Side-chain replacements in an antibody Fv designed against a peptidoglycan binding-like domain

The target was a peptidoglycan binding-like domain-containing protein from the Terrabacteria group: MPLDYPGYCLQNYCEGQEVYMVQQTLQALGYSLNADGAFGPMTENAVINFQVANGLVGDGIVGPNTWNALMCQARC

The starting design was an antibody Fv with VH and VL chains: VH: EVTLKESGPALVKPTQTLTLTCTFSGFSLSTGLFLAGWIRQPPGKALEWLANINIVDKKYYNPSLKNRLTISKDTSKNQVVLTMTNMDPVDTATYYCARTDVSGVNVWGQGTMVTVSS VL: DIQMTQSPSSLSASVGDRVTITCLASEDVFNELAWYQQKPGKAPKLLIYAADRLQSGVPSRFSGSGSGTDYTLTISSLQPEDFATYYCQQYNSYPFTFGGGTKVEIK

In silico complex, binder last:
């Protein structure tokens, strides 16, 4: 069940359930990272690679566009 | 096999700028889930992280070095370059090129010893 | 900055001994913690990553454990080739930081 975008950007050093969801979604898409609920350099790098692969701005920041792309692709 | 090779001067005078080049072999800098970077080790002392650069040229520096560092990459030459300004004898160290991903620093160059002396 | 405090700074042990090295982080590193072995004149070699994952090609006598701020490297049966200096490193947040090292001497 997709969650709505939390209304704020997820980036380095955010913590919480939404960070976990991003990390778990990236793992399900085949990216290597730890899903620990703490957004750090390894999570940032995985987000950048996802963004580049999906024609998004590769800034390592999960905004609405990146969130939607992540949650849609994991379900497909 | 993935390898990293550092090149640059072995001797630098105080106040000069150090330029080190790392050449990557066995994979391309234009791909992958990794950070390219630099780590140094003064003789007999602990390791110190200096800088990383990623696939989109985002750059990360050790703040203790007060903007003395510049990292860049040349993907056409498969190289990463470190520049360090205003060298001092305390900067004498072995400088390592490094590749980092989820498994930590999993590829190291052989290191290049840089001595800073008058 | 996350400080990594490694202990002991040195130790001597006999072949076959169980050796334990500890690493304390000044704040939670969420298991983004690696252990390296360095022999004189050589680059460091990755042993353990993500606190407890053994790197490919590393002997199974090496193991890592811990969570939060407290991490441990264990060598279950020390071998002559394990004479080296060992470093922990966190890669959870910039700047990446290393412990001060533990020199293991075999005698």
């Amino acid at each position: 069940m997709p969650l709505d975008y939390p209304g704020y950007c997820l980036q380095n050093y955010c913590e919480g359930q939404e960070v976990y969801m991003v990390q778990q979604t990236l793992q399900a898409l085949g990216y290597s990272l730890n899903a620990d609920g703490a957004f750090g350099p390894m999570t940032e790098n995985a987000v950048i690679n996802f963004q580049v692969a999906n024609g998004l701005v590769g800034d390592g920041i999960v905004g609405p566009n990146t969130w939607n792309a992540l949650m849609c692709q994991a379900r497909c | 096999e993935v390898t990293l090779k550092e090149s640059g001067p072995a001797l630098v005078k105080p106040t000069q700028t150090l330029t080190l080049t790392c050449t990557f072999s066995g994979f391309s800098l234009s791909t992958g889930l990794f950070l390219a970077g630099w780590i140094r080790q003064p003789p007999g002392k602990a390791l110190e992280w200096l800088a990383n650069i990623n696939i989109v040229d985002k750059k990360y520096y050790n703040p203790s070095l007060k903007n003395r560092l510049t990292i860049s990459k040349d993907t056409s030459k498969n190289q990463v370059v470190l520049t360090m300004t205003n060298m001092d004898p305390v900067d004498t160290a072995t400088y390592y090129c490094a590749r980092t991903d989820v498994s930590g620093v999993n590829v190291w160059g052989q290191g290049t010893m840089v001595t800073v002396s008058s | 900055d996350i400080q990594m405090t490694q202990s002991p700074s040195s130790l001597s042990a006999s072949v076959g001994d169980r050796v334990t090295i500890t690493c304390l982080a000044s704040e939670d590193v969420f298991n983004e913690l690696a252990w390296y072995q360095q022999k004189p004149g050589k680059a460091p070699k990755l042993l353990i990553y993500a606190a407890d994952r053994l790197q490919s090609g590393v002997p199974s006598r090496f193991s890592g454990s811990g969570s939060g701020t407290d991490y441990t490297l264990t060598i279950s049966s020390l071998q002559p080739e394990d004479f080296a200096t060992y470093y922990c490193q966190q890669y959870n947040s910039y700047p990446f930081t290393f412990g001060g090292g533990t020199k293991v001497e075999i005698k």

The site comprised a helical stretch of the target from Pro41 to Val52 and nearby loops, including those around Tyr13 and from Tyr31 to Gly40. Numbering is sequential along each chain, and antibody residues are marked VH or VL. All structures, and all gains, losses and neutral effects, were computed rather than measured. Each round modified the baseline, the best design up to that point.

Round 1 combined VH I55V/VL Y94N. VH Ile55 had grazed target Ile48 and Asn49, while VL Tyr94 had rested on target Pro41 and made a backbone hydrogen bond to Tyr13. One would expect this variant to bind far more weakly than the baseline. It could not be placed reliably on the target, so loss of the ring against Pro41 was only one possible cause.

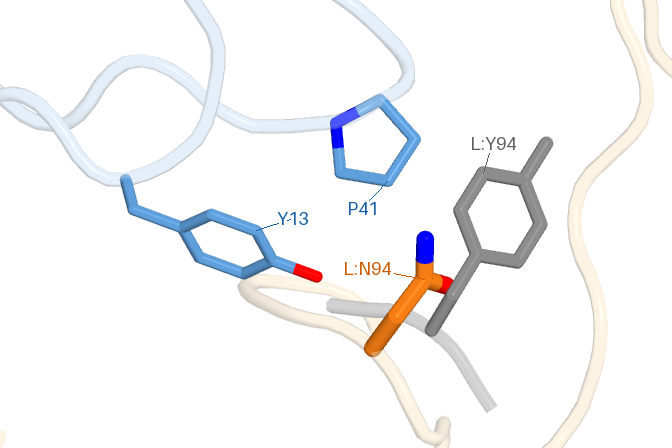
VL Y94N beside target Tyr13 and Pro41, with the old side chain gray, the new one orange and target residues blue. Dashes in these pictures mark polar contacts in a single prediction; some don't hold up in repeat predictions, and the text doesn't count them.

Round 2 tried VH I55L alone, at the same lightly engaged CDR-H2 position. The computed reading was probably no real difference in affinity, and the baseline stood. Leucine brushed target Asn49 and Val52, suggesting that neither isomer contributed much here.

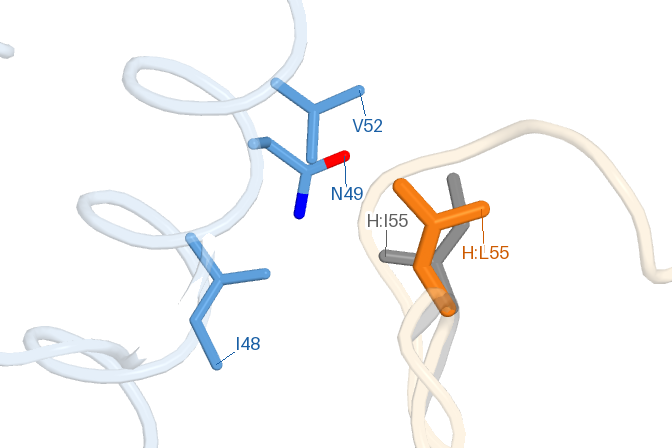
VH I55L with target Ile48, Asn49 and Val52.

Round 3 paired VH V56Y/VL Y94F, changing a valine that lay against target Ile48 and the tyrosine on target Pro41. The predicted binding verdict was unfavorable. No dependable complex emerged, so crowding by the new tyrosine could not be distinguished from loss of the old one's hydroxyl.

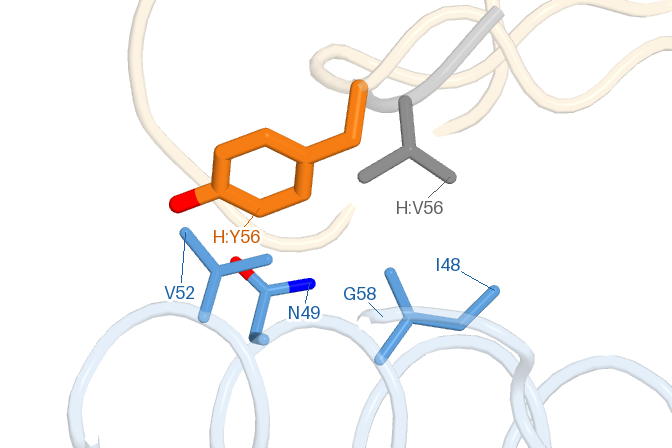
VH V56Y with target Ile48, Asn49, Val52 and Gly58.

Round 4 introduced VH G32A/VL N92R. The glycine had only skimmed target Asn49, and the asparagine target Tyr13, Gly40 and Pro41. The variant was expected to bind more tightly and became the baseline. VL Arg92 formed a salt bridge with target Glu15 and a hydrogen bond to the Phe39 backbone. VH Ala32 made no lasting contact, while VH Leu33 left target Tyr31 and gained backbone hydrogen bonds to Asn45 and Asn49. Arginine's reach and charge offered a plausible explanation, although this round did not separate the replacements.

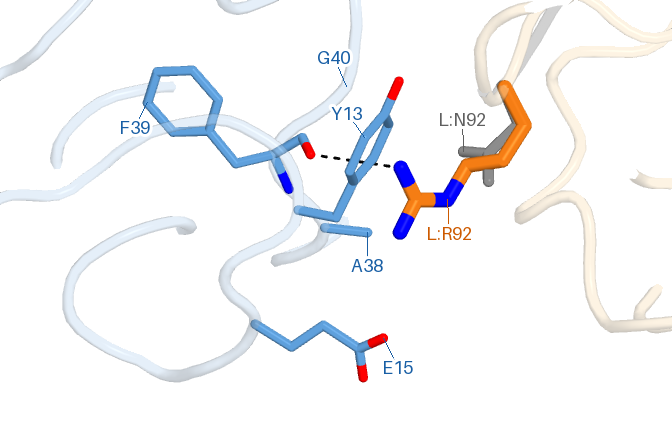
VL N92R with target Tyr13, Glu15 and Phe39.

Round 5 made VL F30Y, where phenylalanine had leaned on target Ala38. The models indicated that affinity probably stayed the same, and the replacement was not kept. Tyrosine touched target Asp36 and Ala38 and hydrogen-bonded to Glu15, perhaps only repaying the cost of taking its hydroxyl out of water.

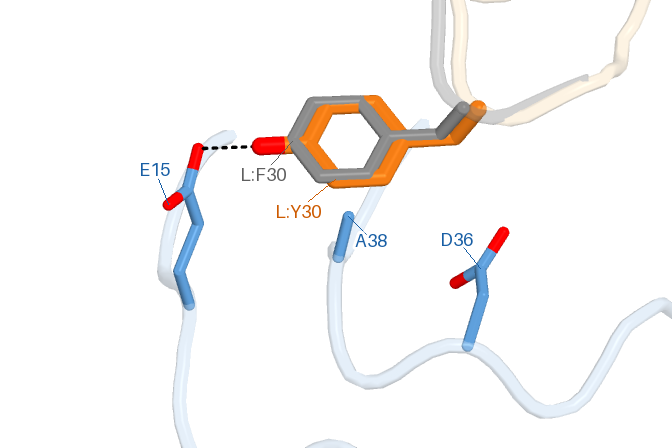
VL F30Y with target Glu15, Asp36 and Ala38.

Round 6 tested VH L33M/VL R92D. The leucine had bonded through its backbone to target Asn45 and Asn49, and the arginine had held target Glu15 and Phe39. The computed verdict on binding was unfavorable. Methionine preserved the leucine's contacts, whereas aspartate lost both polar links and merely grazed target Tyr13, Gly40 and Pro41, making it the likelier cause.

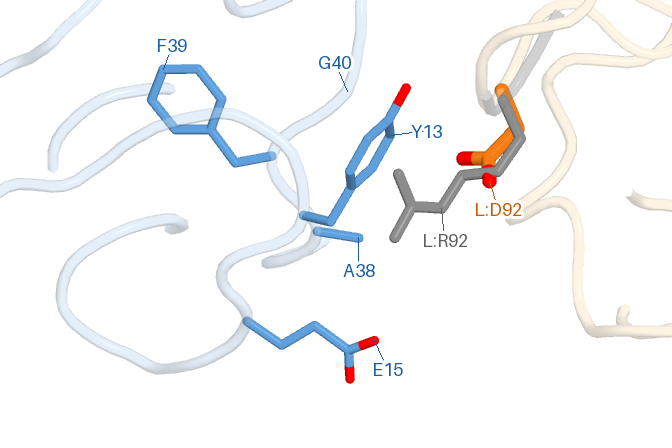
VL R92D with target Tyr13, Glu15 and Phe39.

Round 7 made VL F96G, at a CDR-L3 ring that sat against target Pro41. One would expect weaker binding than with the baseline. Glycine kept no stable contact, probably leaving the proline's nonpolar surface less well covered.

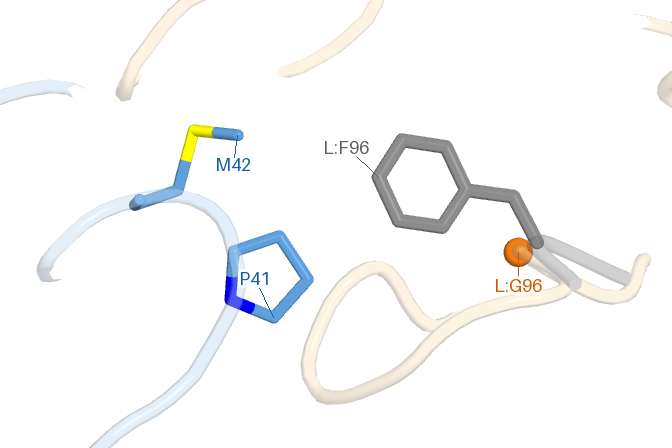
VL F96G with target Pro41 and Met42.

Round 8 combined VH L33P/VH V105S. The leucine had engaged target Asn45 and Asn49, while the valine had no consistent target partner. The prediction read as a probable gain in affinity, and both replacements were carried forward. Proline stayed against target Asn49 without the backbone hydrogen bonds, and VH Leu35 lost its contact with Asn45. However, VH Thr100 now met target Met42, and VH Val102 reached target Asn45 and Ala46. CDR-H3 may have settled closer to the helix, though neither replacement could be credited alone.

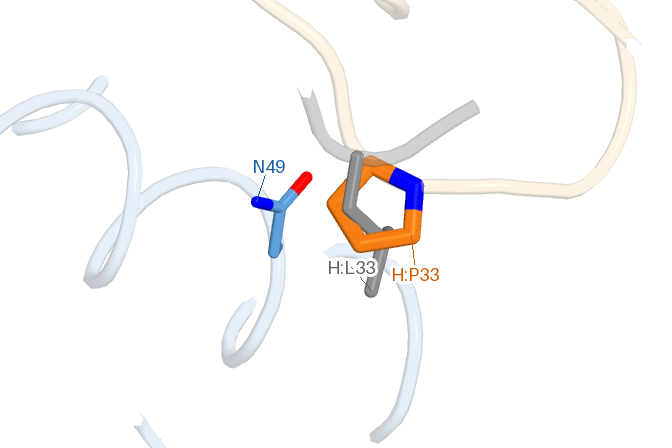
VH L33P with target Asn49.

Round 9 tried VH V102I/VL S93I. The valine had nestled among target Tyr31, Ser32, Leu33, Asn45 and Ala46, and the serine had touched target Tyr13. For predicted binding, the verdict was unfavorable. VH Ile102 lost target Ser32 and Leu33, while VL Ile93 retained Tyr13. The extra carbon at VH 102 may have spoiled a close fit, but the VL change could also have contributed.

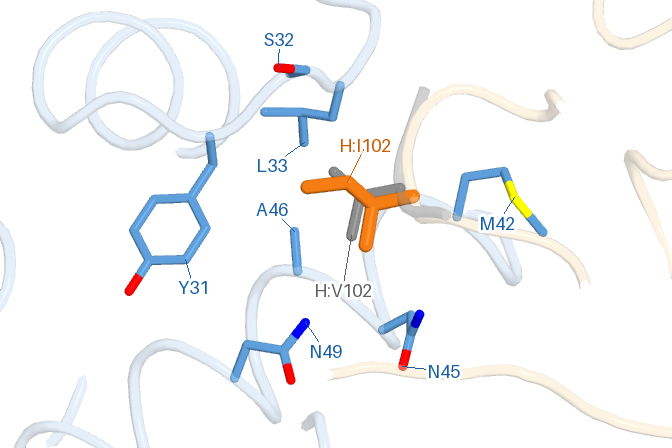
VH V102I with target Tyr31, Ser32, Leu33, Asn45 and Ala46.

Round 10 made VH A32G, restoring glycine where alanine had no steady partner. The variant was expected to bind more tightly and became the baseline. Glycine made a backbone hydrogen bond to target Asn49. Nearby, VH Pro33 met target Tyr31, the VH Phe34 backbone bonded to target Asn45, and VH Leu35 regained that residue. Glycine's conformational freedom probably helped seat CDR-H1, at least with proline next to it.

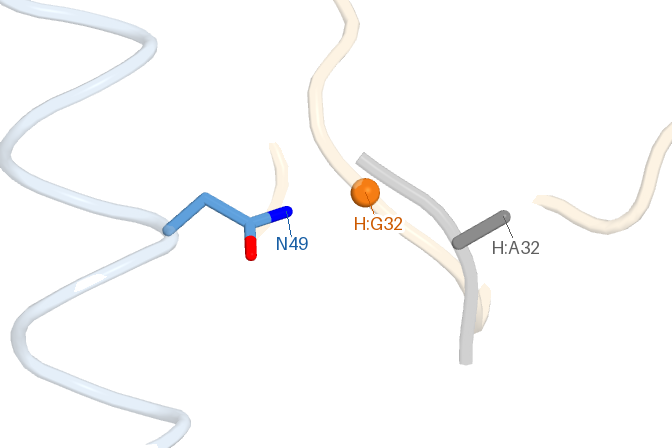
VH A32G with target Asn49.

Round 11 paired VH Y60D/VH S103Y. The tyrosine had lain against target Glu44 and hydrogen-bonded to it, and the serine had touched target Ser32. The computed reading was a probable loss of affinity. VH Tyr103 extended to target Leu33, Asn34 and Met42, but VH Asp60 put a negative charge beside Glu44, and some CDR-H1 contacts disappeared. Repulsion may have outweighed the added packing.

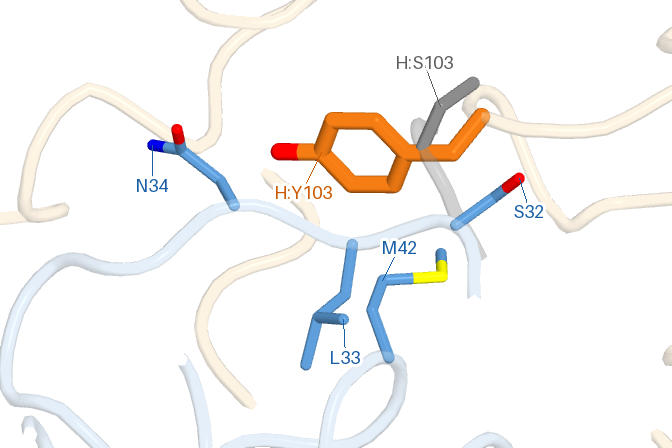
VH S103Y with target Ser32, Leu33, Asn34 and Met42.

Round 12 tested VL R92L alone, replacing the arginine that lay along target Tyr13 and bonded to Glu15 and Phe39. The predicted binding verdict was strongly unfavorable. Leucine made only glancing contacts, and VH Val102 lost target Ser32 and Leu33. Together with the asparagine and aspartate variants, this suggested that the position needed arginine's long, positively charged, hydrogen-bonding side chain.

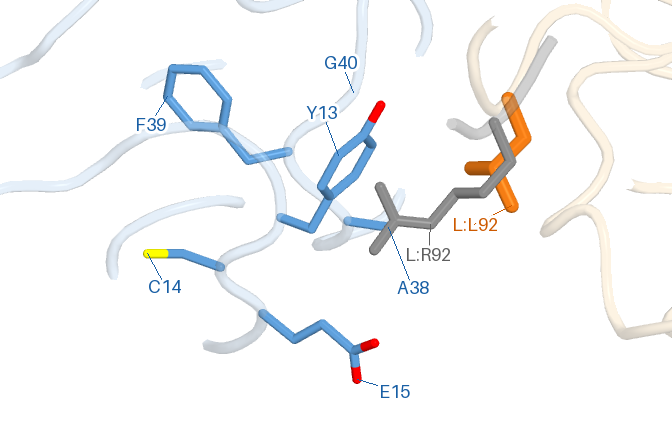
VL R92L with target Tyr13, Glu15 and Phe39.

Round 13 made VL Y91S, where tyrosine had pressed against target Met42. One would expect this variant to bind far more weakly than the baseline. Serine still touched Met42, so the local contact alone did not explain the result. Elsewhere, VH Pro33, Phe34 and Thr100 lost contacts while VH Val56 and Val102 gained some, hinting that the ring helped orient the whole Fv.

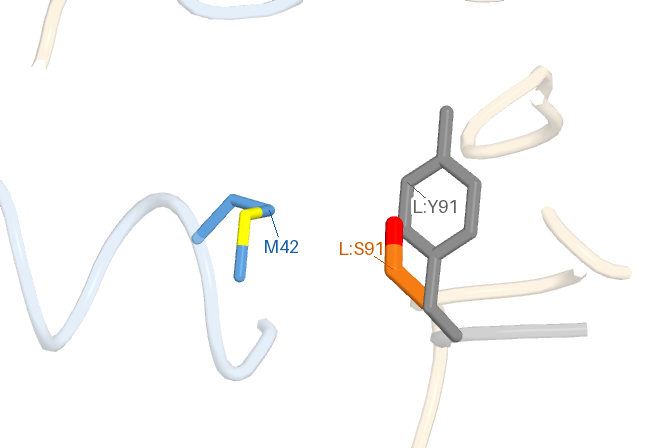
VL Y91S with target Met42.

Round 14 revisited VH I55L, with isoleucine now just brushing target Ile48. The models suggested no real change in affinity, and isoleucine was retained. Leucine grazed target Asn49 instead, again consistent with a peripheral position.

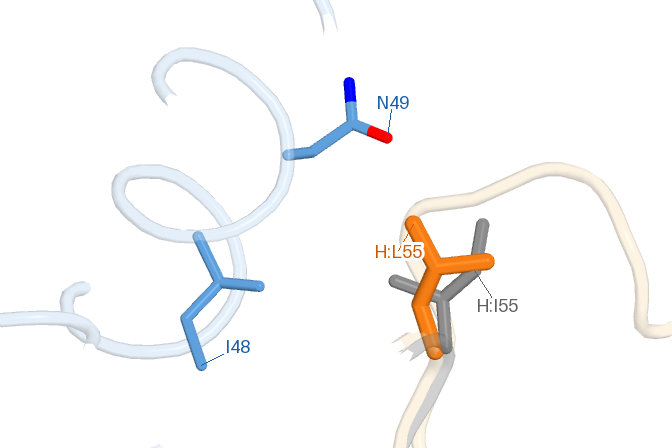
VH I55L with target Ile48 and Asn49.

Round 15 combined VH L35V/VH K58L. The leucine had rested on target Asn45, and the lysine had formed a salt bridge with target Glu44. The modelled verdict on binding was strongly unfavorable. VH Val35 kept its contact, but VH Leu58 only skimmed target Glu44, Ile48 and Asp59, and contacts from CDR-H1 and CDR-H3 were lost. The missing salt bridge was a likely cause, though it was not tested alone.

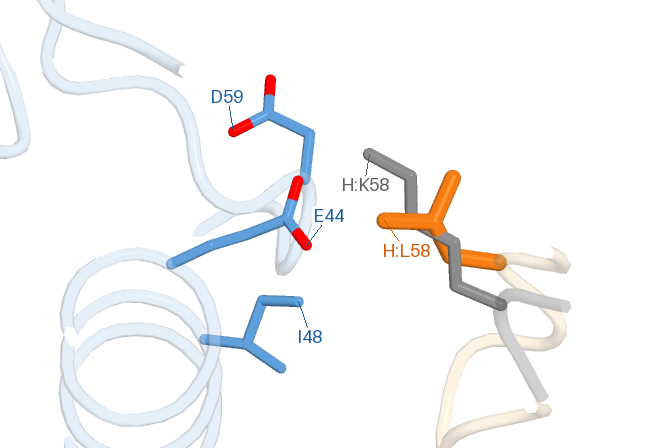
VH K58L with target Glu44, Ile48 and Asp59.

The best design overall was the baseline from round 10, which carried VH L33P/VH V105S/VL N92R and was predicted to bind far better than the starting design.

Its sequence was: VH: EVTLKESGPALVKPTQTLTLTCTFSGFSLSTGPFLAGWIRQPPGKALEWLANINIVDKKYYNPSLKNRLTISKDTSKNQVVLTMTNMDPVDTATYYCARTDVSGSNVWGQGTMVTVSS VL: DIQMTQSPSSLSASVGDRVTITCLASEDVFNELAWYQQKPGKAPKLLIYAADRLQSGVPSRFSGSGSGTDYTLTISSLQPEDFATYYCQQYRSYPFTFGGGTKVEIK

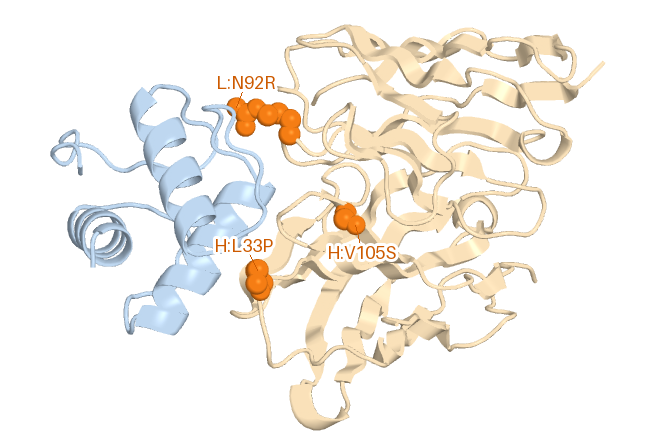
The whole final complex, with the target pale blue, the binder pale orange and the side chains that differ from the start as orange spheres.

The predictions favored a binder that met the target's glutamates with complementary partners. The clearest case was VL Arg92, which reached both target Glu15 and the Phe39 backbone. VH Lys58 and Tyr60 served target Glu44, although their support came from paired replacements. Aromatic rings were favored over target Pro41 and Met42, namely VL Tyr91, VL Phe96 and, less certainly, VL Tyr94. Along target Asn45 and Asn49, the preferred arrangement had glycine at VH 32 beside VH Pro33, which arrived together with VH Ser105, and a compact valine at VH 102.

The predictions argued against aspartate near either glutamate, leucine in place of the salt-bridging residues, and small side chains in place of the CDR-L3 rings. Conservative replacements at VH 55 and VL 30 made little computed difference, even when one added a hydrogen bond.